# Mutating a nanobody against glutathione S-transferase TCHQD

The target is glutathione S-transferase TCHQD from Arabidopsis thaliana.

Target sequence: MQLYHHPYSIDSQRVRLALEEKGIDYTSYHVNPITGKHMDPSFFRMNPNAKLPVFRNGSHIILDTIEIIEYLERIAEVSSGIEDATFNREVVEWMRKIREWESKLFTLAHIPDNRRLYVSKFLRMVVIARMAESPDLASAYHRKLREAYDTEDKLKDPGALRRSKDHLLRLLDEVETKLEGTTYLAGNEFSMADVMLIPVLARLSLLDLEEEYISSRKNLAEYWALVRRRPSYKKVIGRYFNGWRKYATLVKTWMFVRVRSLLRKY

Starting nanobody, numbered sequentially like the target: QVQLQESGGGLVQPGGSLRLSCAASGFTFSSYAMNWVRQAPGEGREWVSSISSSGGSTYYADSVKGRFTIARDNVKNTLYLLMDSLKSDDTAVYYCAKDWRYSGWYRPYFDSWGQGTQVTVSS

Here is the predicted structure of the unmutated complex.
């Protein structure tokens, strides 16, 4: 089983948490979306939405995060001979609800103003170049170009940013209320609903927003402390959010963008 | 409220083709796996085909593999079944059915159904 992902991608973290919690072995391939390598024609043919993660098991290529998790549920059931009673309708409804929050806009809004639009503009240039090089993929690249413009427009719209924040606040309030009665999001046992939520909380931690969004909610704060002790969290997320690995990743990415910018100027 | 409306059925000769459509509304179509199910006269309902929420995974009953193609358009909120090489055994009412999951690839469930469209294959 192969996973194309990035350690800081929310959906990549979701799939990796599911793999680790189920004890499923996989080969990890890192793809940095800021460098535009996910737009290379060979990768784009396998993944026309140019989104991470990409999961592969032989001839099965699965691109949707929740579809990947459902596939992993089936594999674990076949391997163990035991149906997982913790994967039920409530879990899927939580997964659907959590997915609806747009983390990309929220994340970009917390990047310093002098860098906020630069990455999006660079991505547009990469997409335009790839469109010219691979006419057979033009409609798919054009869709990605529209997505980049839409993101830039939303970043300039204070109303869109406010709606993203308000959506997150409502989601976390619902989570806070649920956790009054249960240890985990969909009951007293860890489930795939928690796998969907944990990377959201980790993103807030990465952006230094724990106090505002997590610590202000008693049950959520206790939950956050509990889930960070899990071996899956430590391996998938904790390993990349601390120490020199976080710093090295940021420096490498900034150097790549700087070098590419300088080379394109005459 | 979930609404599913099938169309495109009719009378066709053996070896012929039909394209069924199902217009969906009242739910986020792109967040659910979809199914085709058929019921021949005097028989129970038989699962025919499933497609994942994204359209990336498709599944077929053995009786229709290689002859039928399931597809979806998540922009138009429409499910399709392209039926080729039709046989008299394919004569049934065909129903569009919604799953509660994103992919029902190994164990399809049906929580909402359309009214059905009649397909008749006769010489």
């Amino acid at each position: 089983m192969q996973l194309y992902h990035h350690p800081y991608s929310i959906d990549s973290q979701r799939v990796r948490l599911a793999l680790e919690e189920k004890g499923i072995d996989y080969t990890s391939y890192h793809v940095n979306p800021i460098t535009g390598k996910h737009m290379d024609p060979s990768f784009f043919r396998m993944n026309p939405n140019a989104k991470l993660p990409v999961f592969r098991n032989g001839s099965h290529i699965i691109l949707d995060t929740i579809e990947i998790i459902e596939y992993l549920e089936r594999i674990a059931e076949v391997s163990s001979g035991i149906e997982d009673a913790t994967f039920n309708r409530e879990v899927v409804e939580w997964m659907r609800k959590i997915r609806e929050w747009e983390s990309k806009l929220f994340t970009l809004a917390h990047i310093p103003d002098n860098r906020r639009l630069y990455v999006s503009k660079f991505l547009r240039m990469v997409v335009i170049a790839r469109m010219a090089e691979s006419p057979d993929l033009a409609s798919a690249y054009h869709r990605k170009l529209r997505e980049a413009y839409d993101t830039e427009d939303k970043l300039k719209d204070p109303g869109a940013l406010r709606r993203s924040k308000d959506h997150l606040l409502r989601l976390l309030d619902e989570v806070e209320t649920k956790l009054e009665g249960t240890t985990y999001l969909a009951g007293n046992e860890f489930s795939m609903a928690d796998v969907m939520l944990i990377p959201v909380l980790a993103r807030l931690s990465l952006l230094d927003l724990e106090e505002e969004y997590i610590s202000s909610r008693k049950n959520l704060a206790e939950y956050w402390a509990l889930v960070r002790r899990r071996p899956s969290y430590k391996k998938v997320i904790g390993r990349y959010f601390n120490g020199w690995r976080k710093y090295a990743t940021l420096v490498k990415t900034w150097m790549f963008v700087r070098v590419r910018s300088l080379l394109r100027k005459y | 409220q979930v609404q599913l409306q099938e169309s495109g059925g009719g009378l066709v000769q053996p070896g012929g083709s039909l394209r069924l459509s199902c217009a969906a509304s009242g739910f986020t179509f792109s967040s659910y796996a979809m199914n085709w199910v058929r019921q021949a006269p005097g028989e129970g309902r038989e699962w025919v085909s499933s497609i994942s929420s994204s359209g990336g995974s498709t599944y077929y009953a053995d009786s229709v593999k290689g002859r039928f193609t399931i597809a979806r358009d998540n922009v138009k909120n429409t499910l399709y079944l392209l039926m080729d090489s039709l046989k008299s055994d394919d004569t049934a009412v065909y129903y569009c059915a919604k799953d509660w999951r994103y992919s029902g690839w190994y164990r399809p469930y049906f929580d909402s159904w359309g009214q059905g469209t009649q397909v008749t294959v006769s010489s």

All structures and outcomes described here are computed predictions, and none has been measured in an experiment.

## 1. S52R+Y106D

In the starting nanobody, Ser52 in the CDR2 loop hydrogen-bonds to the target's Glu67, while Tyr106 in CDR3 rests against the target's Arg74.

The pair is predicted to be very harmful, and the starting design remains the incumbent. The candidate has no reliable bound pose, so any explanation is an inference. Arginine could complement the charge of Glu67 but may be too bulky for a spot that suits serine, and aspartate gives up the ring that lay against Arg74. Either mutation could be responsible.

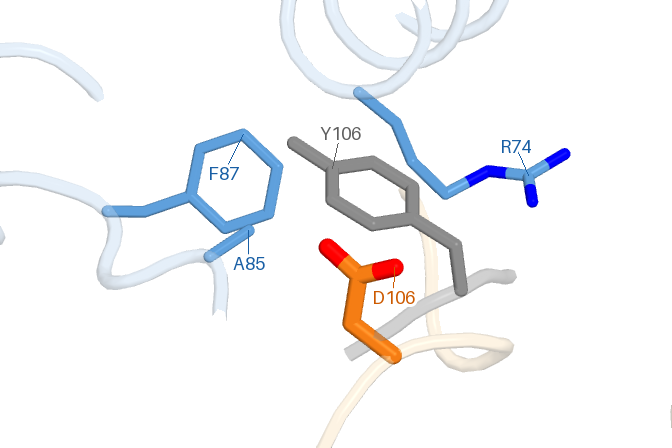
Y106D with the old binder laid onto the new pose, showing the old side chain in gray, the new one in orange, and target residues Arg74, Ala85 and Phe87 in blue. These views use one predicted model apiece and draw its polar contacts as dashes; a bond that most other predictions lack is treated as absent in the text.

## 2. G104N+W105Y+Y106W

Three neighbors in CDR3 change together. Gly104 has no steady target contact, Trp105 lies against the target's Tyr71 and Arg74, and Tyr106 also leans on Arg74.

The modelled interface deteriorates sharply, and the incumbent stays. With no trustworthy pose, there are no new contacts to interpret. Replacing a flexible glycine while resizing two adjacent rings may disturb the loop's shape, but the effects cannot be separated.

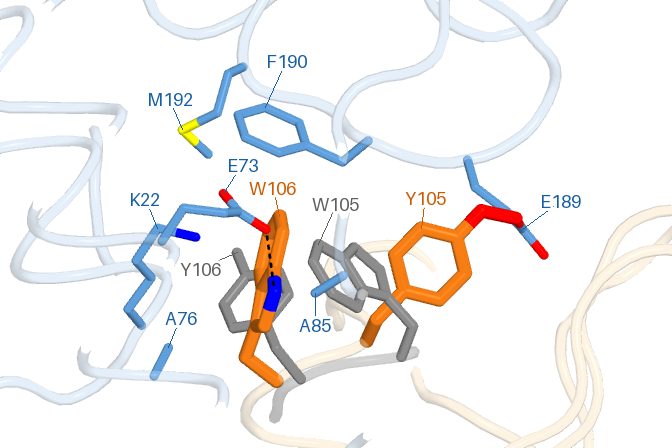
Y106W and W105Y with the old binder laid onto the new pose, alongside target residues including Glu73, Ala76 and Phe190.

## 3. K98R+W105Y+R107K

Lys98, at the base of CDR3, makes no steady contact with the target. Trp105 sits against the target's Tyr71 and Arg74, and Arg107 forms a salt bridge with the target's Glu77.

This candidate is predicted to bind more tightly and becomes the incumbent. Lys107 pairs with both Glu77 and Glu83 on the target. The binder's Ser103 gains a hydrogen bond to target Glu70, and its Asp111 settles against target Arg89. These additions may outweigh two apparent drawbacks: Tyr105 only grazes Arg74, and Arg98 brings a positive charge near that of Arg89. No single mutation can take the credit.

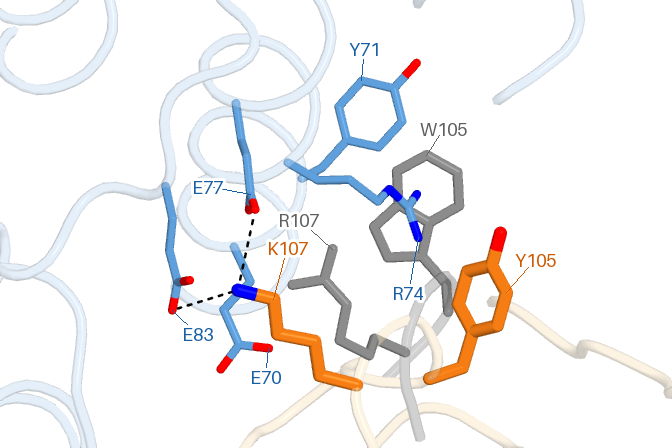
R107K and W105Y with target residues Glu70, Tyr71, Arg74, Glu77 and Glu83.

## 4. Y59D

This mutation puts an acid in place of CDR2's Tyr59, which has no stable partner on the target.

It is predicted to be neutral and is not kept. Asp59 finds no partner either. Elsewhere, the binder's Arg101 picks up contacts with target Phe87 and its Tyr105 hydrogen-bonds to target His60, while its Lys107 loses both salt bridges. Those shifts may cancel, and position 59 itself seems to contribute little.

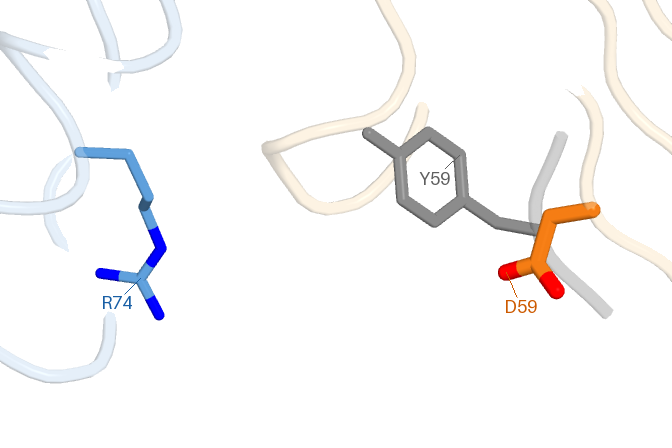
Y59D with the target's Arg74.

## 5. S50T+G104S+Y106W

Ser50 in CDR2 has no steady target contact. In CDR3, Gly104 brushes the target's Glu70 and Tyr106 rests on the target's Arg74.

There is no predicted gain or loss, so the incumbent holds. Thr50 and Ser104 make no lasting contacts, but Trp106 spreads across the target's Glu70, Glu73, Arg74 and Phe87 and hydrogen-bonds to Glu77. The binder's Lys107 loses its salt bridges, which may offset the broader packing.

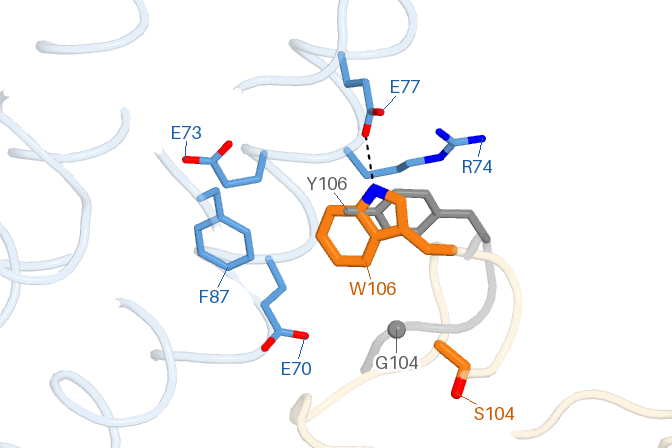
Y106W and G104S with target residues Glu70, Glu73, Arg74, Glu77 and Phe87.

## 6. G104N

The binder's Gly104, in glancing contact with target Glu70, becomes asparagine.

The swap is predicted to be harmless, with no advantage, and is not carried forward. Asn104 has no steady target contact. The binder's Tyr32 and Tyr105 gain hydrogen bonds to the target's Arg96 and His60, respectively, while the Lys107 salt bridges disappear. This looks like an even trade, and it shows that asparagine is tolerated in this background.

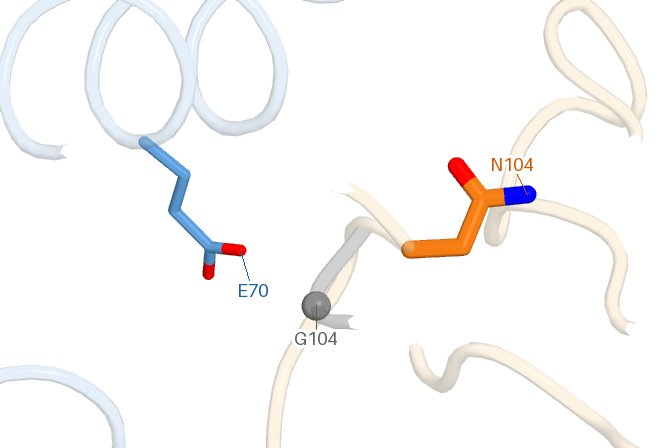
G104N with the target's Glu70.

## 7. Y106W

Here the only mutation enlarges the binder's Tyr106, the ring lying against target Arg74.

The modelled interface neither improves nor deteriorates, leaving the incumbent in place. Trp106 touches the target's Glu70 as well as Arg74, and the neighboring Tyr105 of the binder engages Arg74 more fully. Either aromatic side chain probably gives the arginine an adequate flat surface, and the extra contacts bring no evident benefit.

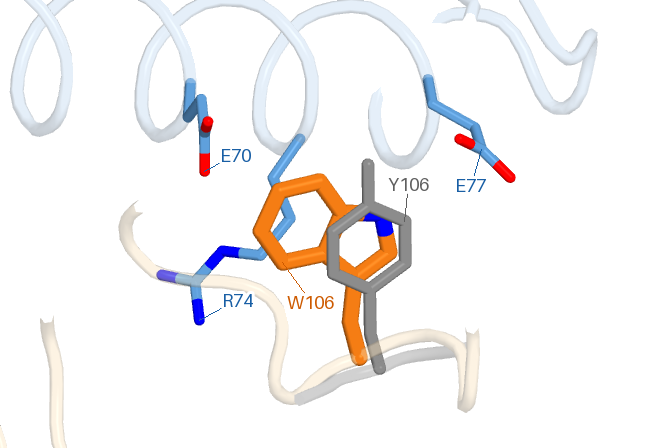
Y106W with target residues Glu70, Arg74 and Glu77.

## 8. G104S+Y109E

Both CDR3 positions lie at the fringe of the interface: Gly104 just reaches the target's Glu70, and Tyr109 skims the target's Glu83.

The combination is predicted to be beneficial, making this the new incumbent. The mutated residues' own contacts do not explain why, since Ser104 has no steady partner and Glu109 only brushes target Thr86.

The effect may come from a resettling of the loop. The binder's Trp100 now meets target Phe87, and its Tyr105 lies against target Tyr71 and hydrogen-bonds to His60. The salt bridges from the binder's Lys107 are lost, so they appear dispensable. Which mutation matters more is unresolved.

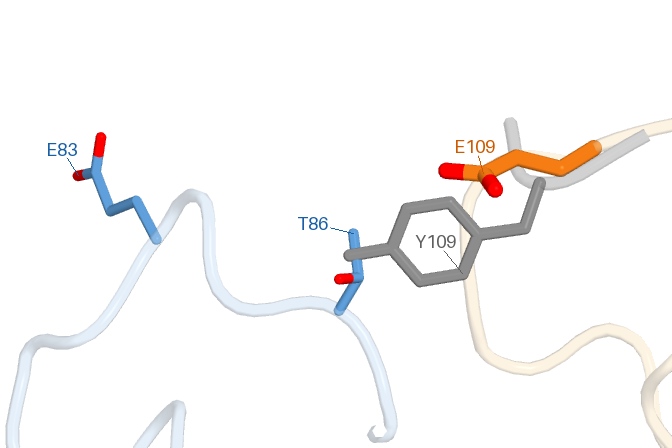
Y109E with target residues Glu83 and Thr86.

## 9. S31T+Y105W+E109Y

Ser31 in CDR1 contacts the target's Arg96, partly through a backbone hydrogen bond. The other two mutations restore starting residues. Tyr105 lies against the target's Glu70, Tyr71 and Arg74, with a hydrogen bond to His60 and a backbone one to Arg74, while Glu109 grazes target Thr86.

The result is a large predicted loss, and the incumbent is retained. Thr31 keeps its hold on Arg96 and adds a hydrogen bond, and Tyr109 meets target Phe87. Trp105, however, retains only the packing with Tyr71 and Arg74. Nearby, the binder's Ser103 loses a hydrogen bond to Glu70, and its Tyr106 loses one to the backbone of Arg74. The larger ring at 105 plausibly disrupts this polar network, though the other mutations may share the blame.

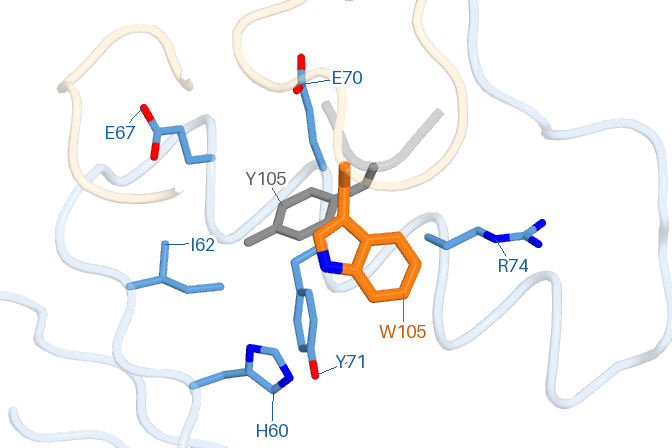
Y105W with target residues including His60, Glu70, Tyr71 and Arg74.

## 10. T28K+S57Q+Y106W

Thr28 in CDR1 and Ser57 in CDR2 lightly touch the target's Glu100 and His60, respectively. Tyr106 now rests against the target's Arg74, Glu77, Thr86 and Phe87, hydrogen-bonding to Glu77 and the backbone of Arg74.

A slight predicted gain makes this candidate the incumbent. Lys28 still hardly reaches Glu100, but the longer Gln57 settles against His60. Trp106 covers the target's Glu70, Glu73, Arg74 and Phe87 while keeping a hydrogen bond to Glu77, and the binder's Tyr32 gains one to target Arg96. Several small adjustments may be adding up.

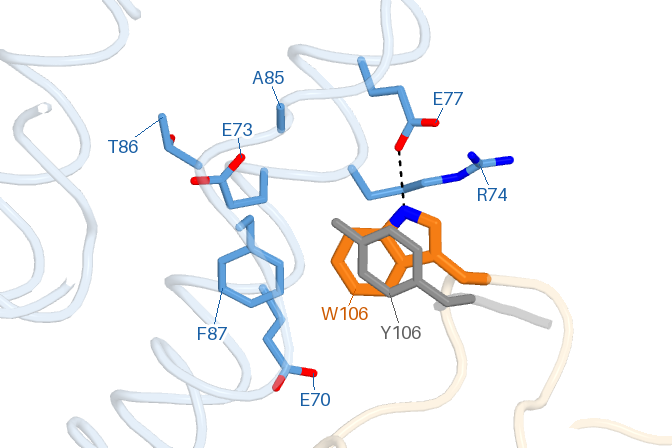
Y106W with target residues including Glu70, Glu73, Arg74, Glu77 and Phe87.

## 11. S104N

Asparagine replaces the binder's Ser104, which has no consistent contact with the target.

The mutation is predicted to be neutral, and serine stays. Asn104 does not engage the target either, which probably explains why the two small polar residues are interchangeable here.

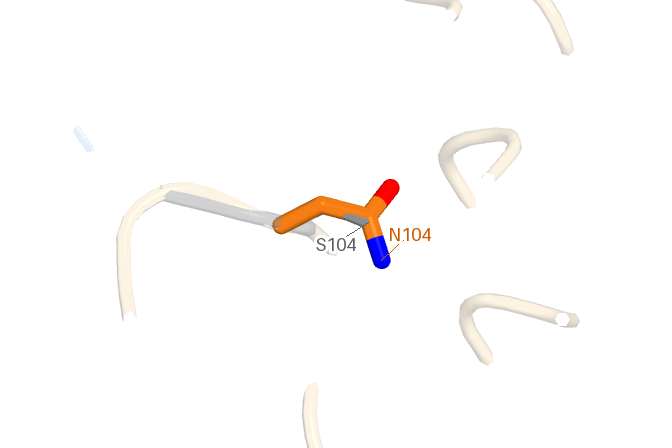
S104N, with no target residue close enough to be drawn.

## 12. R101D

This mutation reverses the charge of Arg101 in CDR3, which makes only marginal contact with the target's Glu70 and Val92.

The candidate is predicted to bind far more weakly and is dropped. No dependable pose emerges, and the arginine's sparse contacts do not account for so large an effect. Aspartate may be repelled by Glu70, or the arginine may help shape the loop that presents the binder's Trp100 and Tyr102. A residue can matter even when it scarcely meets the target.

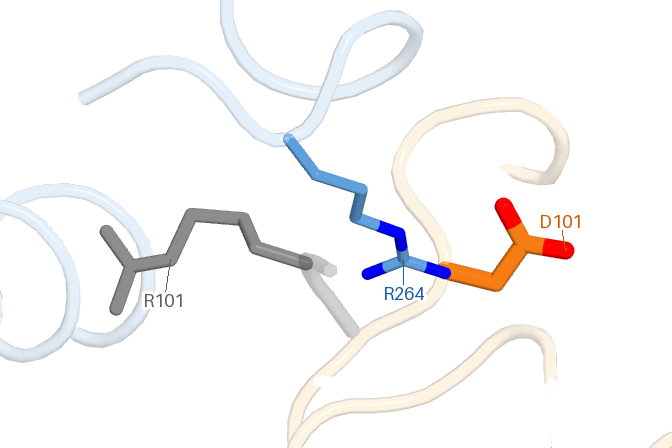
R101D with the old binder laid onto the new pose, alongside the target's Arg264.

## 13. Q57S

The binder's Gln57, which lies against target His60, returns to its original serine.

This reversion is predicted to be harmless but no improvement, so the incumbent keeps glutamine. Ser57 only skims His60. The glutamine's packing therefore seems to be worth little, and is unlikely by itself to explain candidate 10's small predicted gain.

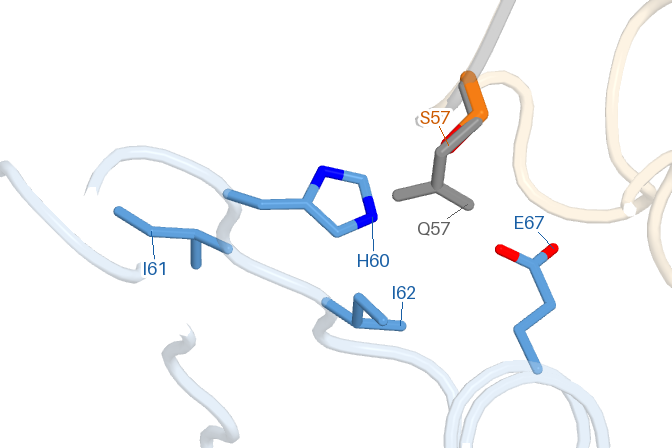
Q57S with target residues His60, Ile61, Ile62 and Glu67.

## 14. K28T+S54T+Q57T

Three binder residues become threonine. Lys28 brushes target Glu100, Ser54 hydrogen-bonds to target Glu67 through both backbone and side chain, and Gln57 rests on target His60.

Together they are predicted to be neutral, and the incumbent stands. Thr28 and Thr57 make only faint contact. Thr54 preserves the bonds to Glu67, probably because it retains a hydroxyl, and fits against the target's Asp64 and Glu67. The salt bridge to target Arg89 passes from the binder's Asp111 to its Glu109, suggesting that either acid can serve.

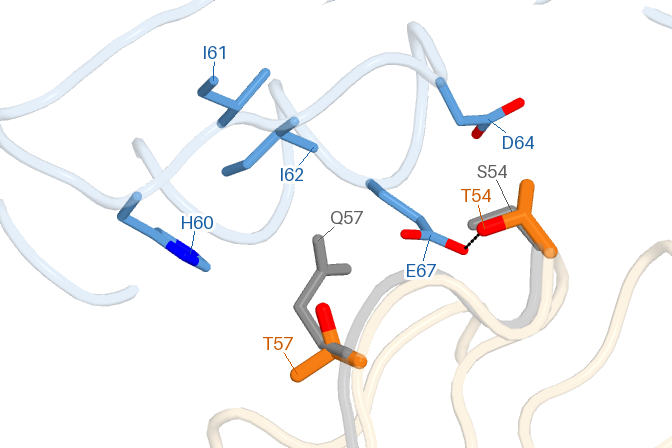
S54T and Q57T with target residues including His60, Asp64 and Glu67.

## The resulting design and what the target favors

Candidate 10 is the best design overall, carrying T28K+S57Q+K98R+G104S+W105Y+Y106W+R107K+Y109E. It represents a large predicted gain over the start, and its interface is modelled with confidence.

Final sequence: QVQLQESGGGLVQPGGSLRLSCAASGFKFSSYAMNWVRQAPGEGREWVSSISSSGGQTYYADSVKGRFTIARDNVKNTLYLLMDSLKSDDTAVYYCARDWRYSSYWKPEFDSWGQGTQVTVSS

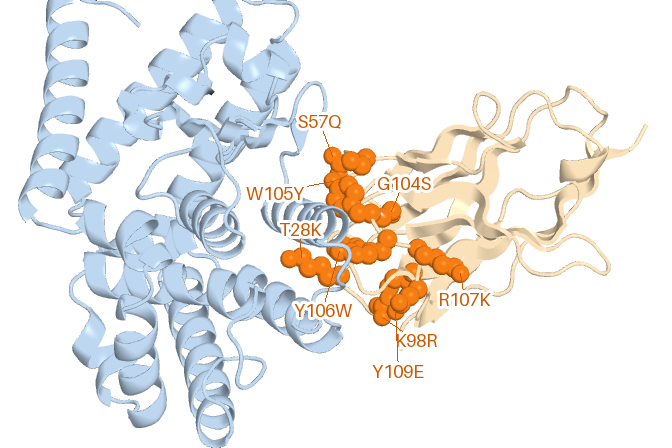
The final complex, with the target in pale blue, the binder in pale orange and the side chains that differ from the start as orange spheres.

The predictions favor a binder that meets two helical stretches of the target, Ile66 to Glu77 and Arg89 to Arg96, with hydrogen bonds and aromatic rings. Small hydroxyl-bearing residues at binder positions 52 to 54 hold target Glu67, with threonine tolerated at 54, and the binder's Ser103 does similar work at target Glu70. The binder's Ser31, Tyr32, Trp100 and Tyr102 gather around target Arg96, the last two also covering Val92, while a binder acid pairs with target Arg89. Several of these positions are never mutated, so their roles rest on modelled contacts alone.

Around target Arg74, the predictions favor tyrosine at binder position 105, although that choice is never tested in isolation, and accept either tyrosine or tryptophan at 106. Ser104 and Glu109 are favored as a pair, while positions 28, 57 and 59 appear permissive.

The clearest thing to avoid is aspartate in place of the binder's Arg101. Combined mutations also argue, less directly, against a bulky residue at 52, the loss of the ring at 106 and a return to tryptophan at 105. Overall, the predictions favor preserving the hydrogen bonds to the target's Glu67 and Glu70 and the aromatic cover over its Arg74 and Arg96.